Engineer: The target is a helix-turn-helix protein from Rhodobacterales: MAERAENYLAALGARLAITRNEKALSQAKMAEALGMSLRAYQSYELGKRSIPIEALIKLHRQFDVDLSWILLGVEAVRLKHDLDKLEEFEVVLDRYLSENGIKLKSEKRGAISARWYRSFLEGKEIAMDDVHTWIELLRE

The starting nanobody, numbered sequentially like the target, is: QVQLQESGGGLVQAGGSLRLSCAASGNSFSILQIGWYRQAPGKEREFVAAILERGRTYYADSVKGRFTISRDNAKNTVYLQMNSLKPEDTAVYYCASLYNGYWGQGTQVTVSS

Predicted starting complex, target first:
């Protein structure tokens, strides 16, 4: 139980490090930009202390940092992108089902969408032939 | 609750290679955001590498070009391939879920000169 709080800070620290690397900044440059010592900044990336709210606001305002990612591990910008891609998939799926006269129960339609999204998150390229195979497996 | 199990550690000569595994129990999303950390005796835990959604990867400067992180979604497992190992790489290596902060138990890597 106490381990969860420590693990959360370690995860947050890792997400800070990833974000800084995406911005191509050294720890020293980030500490300078945030108005803190290098040692203080390093303690946040290591998960030894919680980064102050003022520093998070500064990261957001100065570097356009995604606070949802830092705090929660959820990329707000990529979530919007993911939703756009899911919508595109649903339109294509609906058209395919209609054009081929295929009727699926709601549960099976949902299973296809969930499988598509899971594969999408895993970084797999998903061809319509793959989707057609999934449909055939679930048509009952 | 996610359970992470590291394996693949051991003793290796400098210049050698090891592959660590981080196997997750639970749903398929448990390995979408996995980081590797290491801690040598008397030193602070440090970030090593991470793999995120869509296969994006990140590496600490000290391991870039030598370590490669990868994921096998079918086996619900993340790997850390460690090449050109140095005595400085000696540590207990941990995998962790970067989403919810769960850690594995660690696996010892010892690199002899």
């Amino acid at each position: 139980m106490a381990e969860r709080a420590e693990n959360y800070l370690a995860a947050l620290g890792a997400r800070l490090a990833i974000t800084r690397n995406e911005k191509a900044l050294s720890q020293a440059k980030m500490a300078e930009a945030l108005g803190m010592s290098l040692r203080a900044y390093q303690s946040y990336e290591l998960g030894k202390r919680s980064i102050p709210i003022e520093a998070l606001i500064k990261l957001h305002r100065q570097f356009d940092v995604d606070l949802s990612w830092i705090l929660l591990g959820v990329e707000a910008v990529r979530l919007k992108h993911d939703l756009d891609k899911l919508e595109e998939f649903e339109v294509v799926l609906d058209r395919y089902l209609s054009e081929n006269g295929i009727k699926l129960k709601s549960e099976k339609r949902g299973a296809i969408s969930a499988r598509w999204y899971r594969s999408f998150l895993e970084g797999k390229e998903i061809a319509m032939d793959d989707v057609h195979t999934w449909i055939e497996l679930l048509r009952e | 609750q996610v359970q992470l199990q590291e394996s693949g550690g051991g003793l290796v000569q400098a210049g050698g290679s090891l592959r660590l595994s981080c196997a997750a129990s639970g749903n398929s999303f448990s390995i979408l955001q996995i980081g590797w950390y290491r801690q040598a005796p008397g030193k602070e835990r440090e970030f090593v590498a991470a793999i995120l959604e869509r296969g994006r990867t990140y590496y600490a400067d000290s391991v870039k070009g030598r370590f490669t992180i990868s994921r096998d979604n079918a086996k619900n497992t993340v790997y850390l391939q460690m090449n050109s190992l140095k005595p400085e790489d000696t540590a207990v290596y941990y995998c962790a879920s970067l989403y919810n902060g769960y850690w594995g138990q660690g696996t010892q890597v010892t690199v002899s000169s």

Analyst: All structures and outcomes here are computed predictions, with no binding measurements behind them.

Engineer: Consider Y99G, in the binder's CDR3. Does it raise, lower or preserve binding?

Analyst: It lowers predicted binding. The mutation removes an aromatic ring and makes the backbone more flexible, but neither design settles into a reliable position on the target, so contacts cannot explain the drop. The starting design remains the parent.

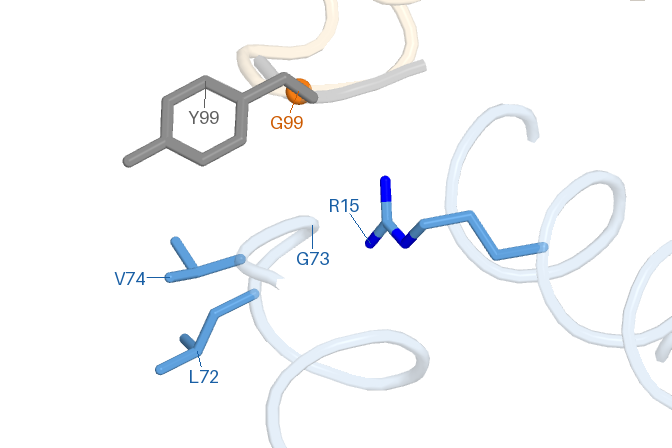
Y99G near target R15, L72, G73 and V74, with the old side chain gray, the new one orange and target residues blue. Only one of the repeated predictions is pictured each time, with dashes for its possible hydrogen bonds; a bond that most other predictions lack is treated as absent in the text.

Engineer: How would L52W, in CDR2, change the interaction?

Analyst: It would be expected to weaken it. Tryptophan offers more hydrophobic surface than leucine, but the binder's placement stays uncertain, so the cause is unclear. We keep L52.

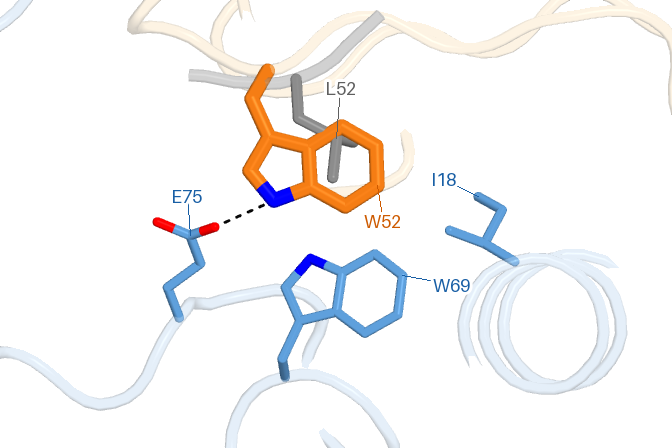
L52W with target I18, W69 and E75.

Engineer: Is the Y58T variant, also in CDR2, a poorer binder than the parent?

Analyst: No, it is predicted to be a far better one. A credible complex now appears, with binder T58 resting against E22 in a target helix. Threonine is short and carries both a methyl and a hydroxyl, so it may fit where the tyrosine ring is too bulky. This becomes the parent.

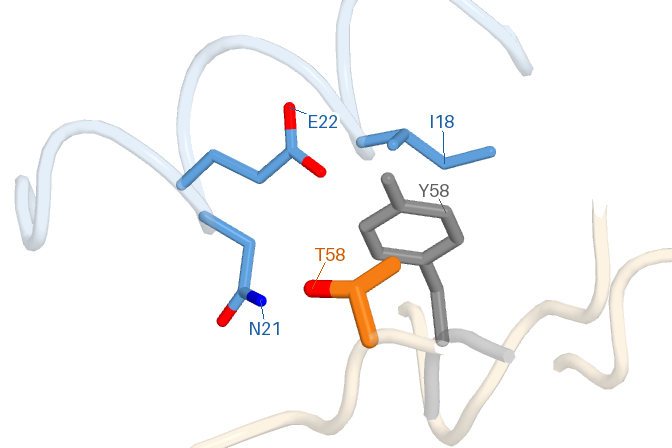
Y58T with target I18, N21 and E22.

Engineer: In the model, does L52R tighten or loosen the complex?

Analyst: It tightens the modelled complex. Binder L52 lies against target W69. Arginine keeps that contact and adds salt bridges to target E22 and to E75, in a loop. Its long stem can cover the ring while its charged tip reaches both acids, which probably explains the gain.

Nearby, binder T58 gains packing on target I18 and a hydrogen bond to E22, while the backbone of binder Y59 loses its bond to target N21. Framework E44 takes over from R45 against target L46. R52 is carried forward.

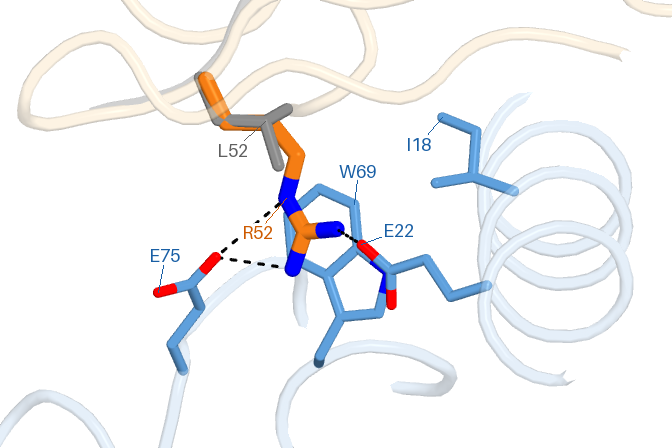
L52R with target I18, E22, W69 and E75.

Engineer: Consider E53S, next door. Does binding rise, fall or hold?

Analyst: It falls in the prediction. Binder E53 sits close to target E75, so removing one of two like charges might seem helpful. But serine only brushes target E122 and G123, and binder R56 loses its salt bridge to E75. The glutamate may help arrange the surrounding loop. E53 stays.

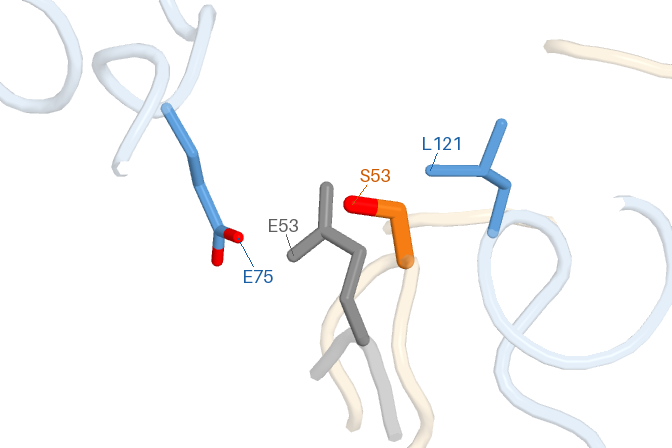
E53S with target E75 and L121.

Engineer: How would L98Y, in CDR3, affect the interaction?

Analyst: It would weaken it, according to the model. Binder L98 packs against target I18 and W69, and its backbone hydrogen-bonds to R15. Tyrosine keeps all this and also leans on R15, but binder Q33 loses its packing against W69. The larger ring may disturb a space that leucine already fills well. We keep L98.

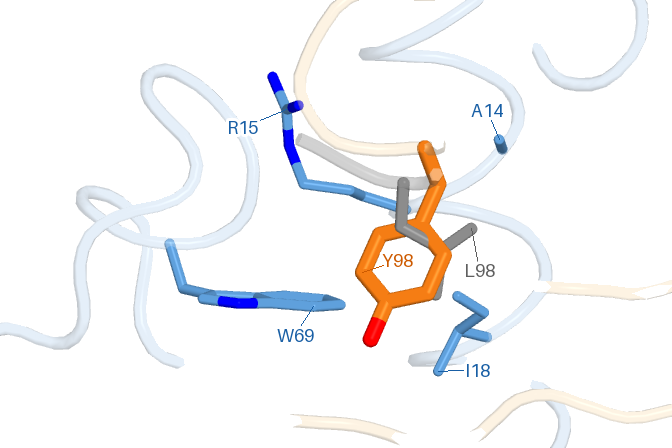
L98Y with target A14, R15, I18 and W69.

Engineer: Is a variant combining F29R in CDR1, Y59L in CDR2, and L98A and Y99N in CDR3 a poorer binder than the parent?

Analyst: Yes, it is predicted to be poorer, and the binder shifts on the target. At binder position 29, arginine gives up the phenylalanine's packing on target R118. A98 keeps the backbone bond to target R15 but no longer reaches I18 or W69. N99 loses the tyrosine's backbone bond to R15 and its packing on G73. Position 59 only grazes target N21 either way.

Lost packing is a plausible cause, but no single mutation can be blamed. None is kept.

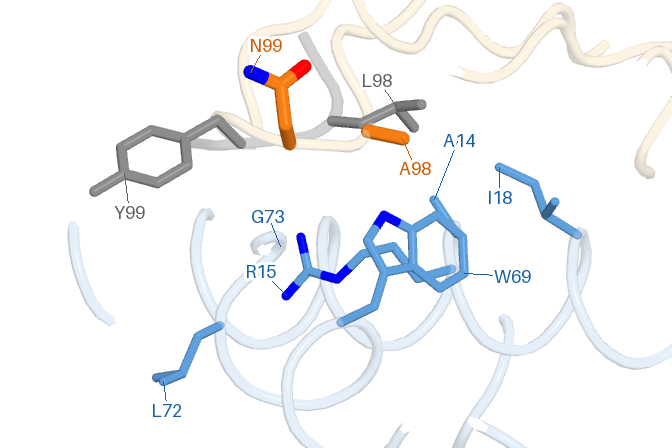
L98A and Y99N with target A14, R15, I18, W69, L72 and G73.

Engineer: Does R54L, in CDR2, tighten or loosen the complex?

Analyst: Neither; the computed binding is about the same. Binder R54 packs on target R78 and F120, forms a salt bridge with D82 and makes a backbone bond with L121, but it also puts a positive charge beside R78. Leucine simply packs on R78 and H81, while binder E53 gains a salt bridge to R78. The gains and losses may cancel, and the parent stays.

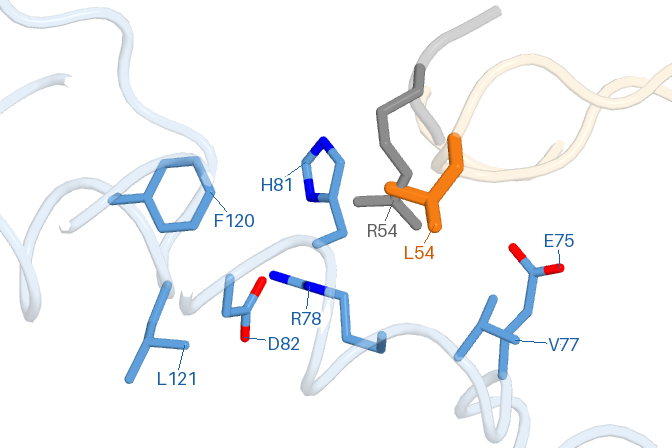
R54L with target E75, V77, R78, H81, D82, F120 and L121.

Engineer: Consider L32N in CDR1, T57I in CDR2, and Y99G and N100T in CDR3. Together, do they raise, lower or preserve binding?

Analyst: They raise predicted binding, though the mutated residues hardly explain why. N32 gives up the leucine's packing on target L121 and E122. G99 loses the backbone bond to target R15 and the packing on G73. Neither I57 nor T100 holds a steady contact.

Elsewhere, binder Q33 trades packing on target W69 for a hydrogen bond to it, binder R54 no longer sits by the like charge of target R78, and binder F29 leaves target R118. The benefit may be indirect, and it belongs to the group. All four enter the parent, including Y99G, which fared worse alone in the starting design.

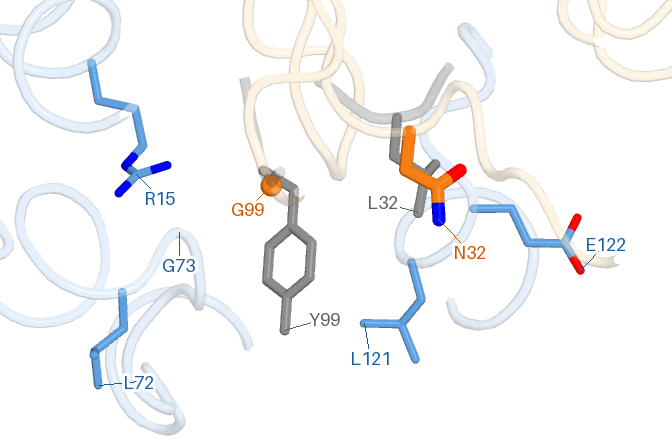
Y99G and L32N with target R15, L72, G73, L121 and E122.

Engineer: How would R52K and T58N, along with the reversions I57T and G99Y, change the interaction?

Analyst: They would be expected to weaken it greatly. Binder K52 keeps the salt bridge to target E22 and the contact with W69, but only packs against E75. Lysine's compact charged tip may be less able to span two acids. N58 still touches target I18, but it hydrogen-bonds to N21 and loses E22.

Binder T57 makes no lasting contact, and Y99 only skims the target. Framework E44 also loses its packing on target L46 and its salt bridge to K48. The damage cannot be divided among the four mutations, and all are dropped.

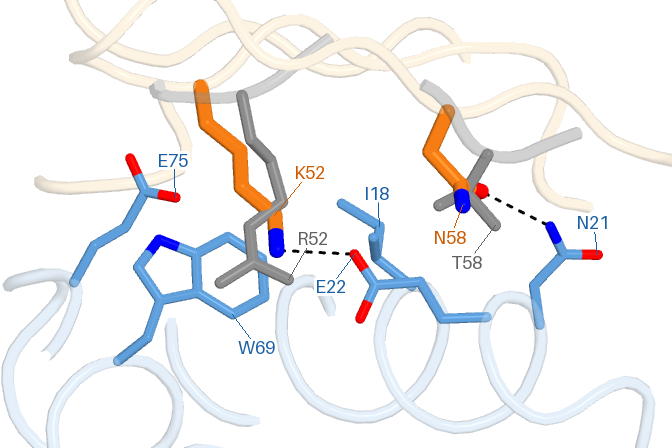
R52K and T58N with target I18, N21, E22, W69 and E75.

Engineer: On this parent, is the E53S variant a poorer binder?

Analyst: Yes, it is again predicted to be poorer. Serine removes the like-charge pairing with target E75 but hardly touches that residue. Binder R54 loses its packing on target F120, and binder T58 loses both its packing on target I18 and its hydrogen bond to E22. These losses suggest that position 53 influences how the rest of CDR2 sits. E53 remains.

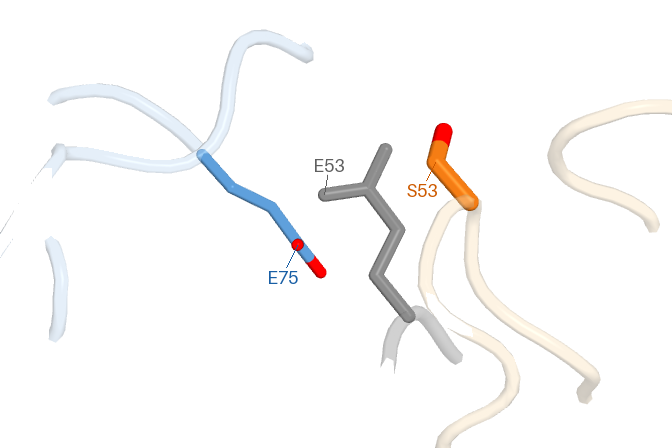
E53S with target E75.

Engineer: Does T58N alone tighten or loosen the complex?

Analyst: It loosens the modelled complex. Binder T58 packs against target I18, N21 and E22 and hydrogen-bonds to E22. Asparagine keeps all of that except the packing on N21. Meanwhile, binder R56 replaces R54 in a salt bridge to target E75, and the backbone of binder Y59 bonds to N21.

The contacts do not settle the cause, but threonine's compact, branched shape may suit this helix better than either an amide or a large ring. We keep T58.

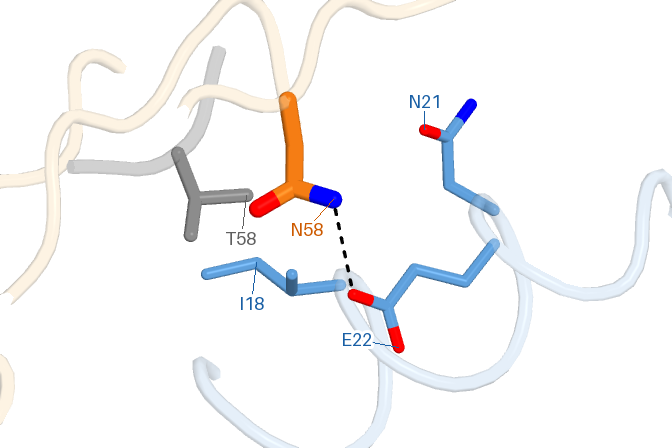
T58N with target I18, N21 and E22.

Engineer: Consider A50L, G55A and Y59R in CDR2, with G99L in CDR3. Does binding rise, fall or hold?

Analyst: It falls sharply in the prediction, and the binder no longer has a dependable placement. In the parent, binder A50 packs against target I18, G55 has no steady contact, and Y59 and G99 touch the target only lightly. Leucine at 50 might crowd I18, or replacing the glycines might strain the loops, but these are guesses. The parent is unchanged.

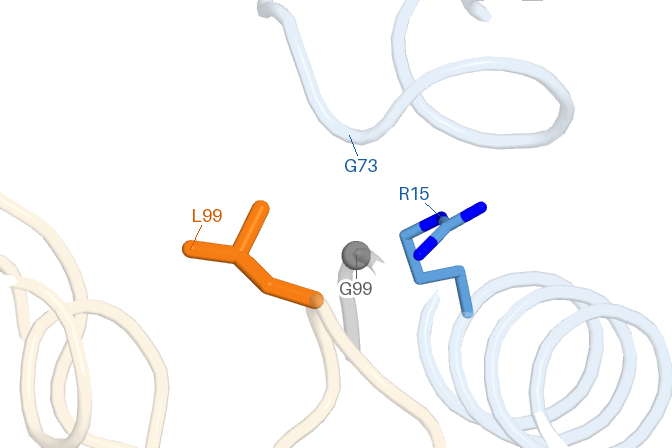
G99L with target R15 and G73.

Engineer: How would R54L change the interaction on the current parent?

Analyst: It likely wouldn't change the predicted strength, although the binder repositions. Here binder R54 forms a salt bridge with target E75 and packs on F120. Leucine instead makes a backbone hydrogen bond to E75 and packs on R78 and H81. Binder E53 leaves E75 and pairs with R78, as it did with this mutation before. The region seems to accept either arrangement, and R54 stays.

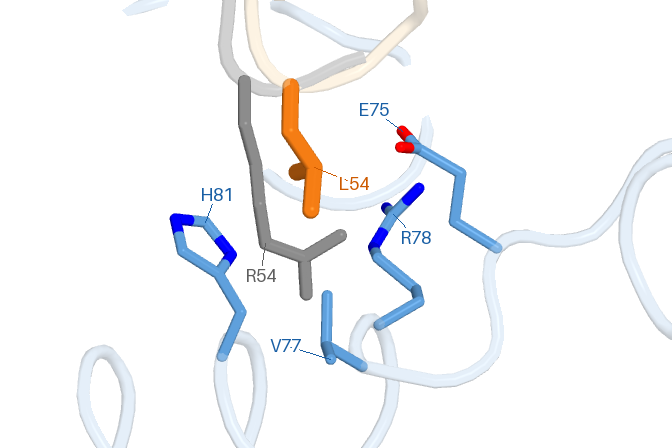
R54L, with the old binder laid onto the new pose, beside target E75, V77, R78 and H81.

Engineer: Is the E53N variant a poorer binder than the parent?

Analyst: No, it is predicted to be about equivalent. Asparagine replaces the like-charge pairing with a hydrogen bond to target E75, and it packs on E75 and G123, although binder T58 loses its packing on target I18. Unlike serine, it may engage the target enough to make up for the glutamate. The parent is retained.

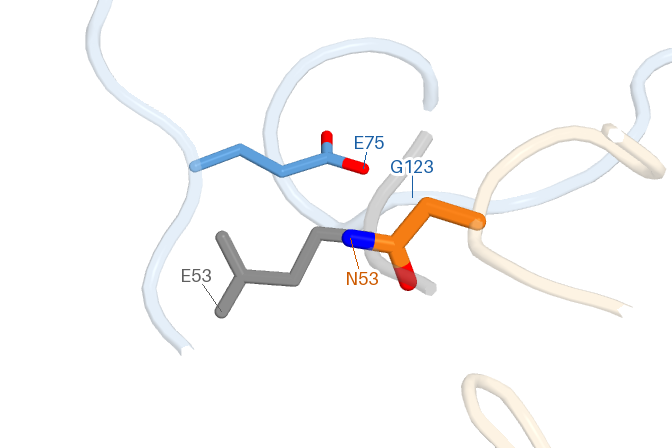
E53N with target E75 and G123.

Engineer: Which design comes out best overall?

Analyst: The one carrying L32N, L52R, T57I, Y58T, Y99G and N100T. It is predicted to bind far better than the start, with moderate confidence in its interface.

Its sequence is: QVQLQESGGGLVQAGGSLRLSCAASGNSFSINQIGWYRQAPGKEREFVAAIRERGRITYADSVKGRFTISRDNAKNTVYLQMNSLKPEDTAVYYCASLGTGYWGQGTQVTVSS

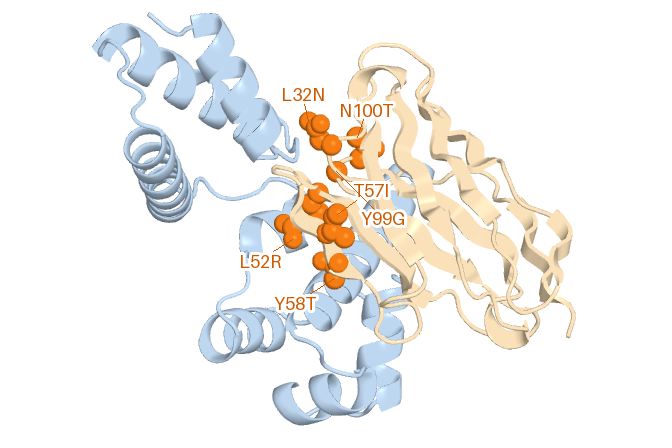
The whole final complex, with the target pale blue, the binder pale orange and side chains that differ from the start as orange spheres.

Engineer: What does this target want from a binder?

Analyst: The predictions favor a CDR2 that combines close packing with positive charge. The clearest preferences are threonine at binder position 58, against target I18, N21 and E22, and arginine at 52, lying on target W69 while bridging E22 and E75. Leucine at 98 suits target I18, with its backbone bonded to R15.

Other contacts have less evidence behind them. Binder Q33 hydrogen-bonds to target W69 and the G73 backbone, and binder A50 packs on I18. From the framework, Y37 and W103 meet target A14, F47 covers I18 and N21, and E44 engages L46 and K48.

Binder position 54 accepts arginine or leucine, and 53 accepts glutamate or asparagine. The predictions argue against serine at 53, tyrosine or asparagine at 58, and tyrosine at 98. They also caution against judging by one contact: neither removing a like charge nor adding packing guarantees better modelled binding.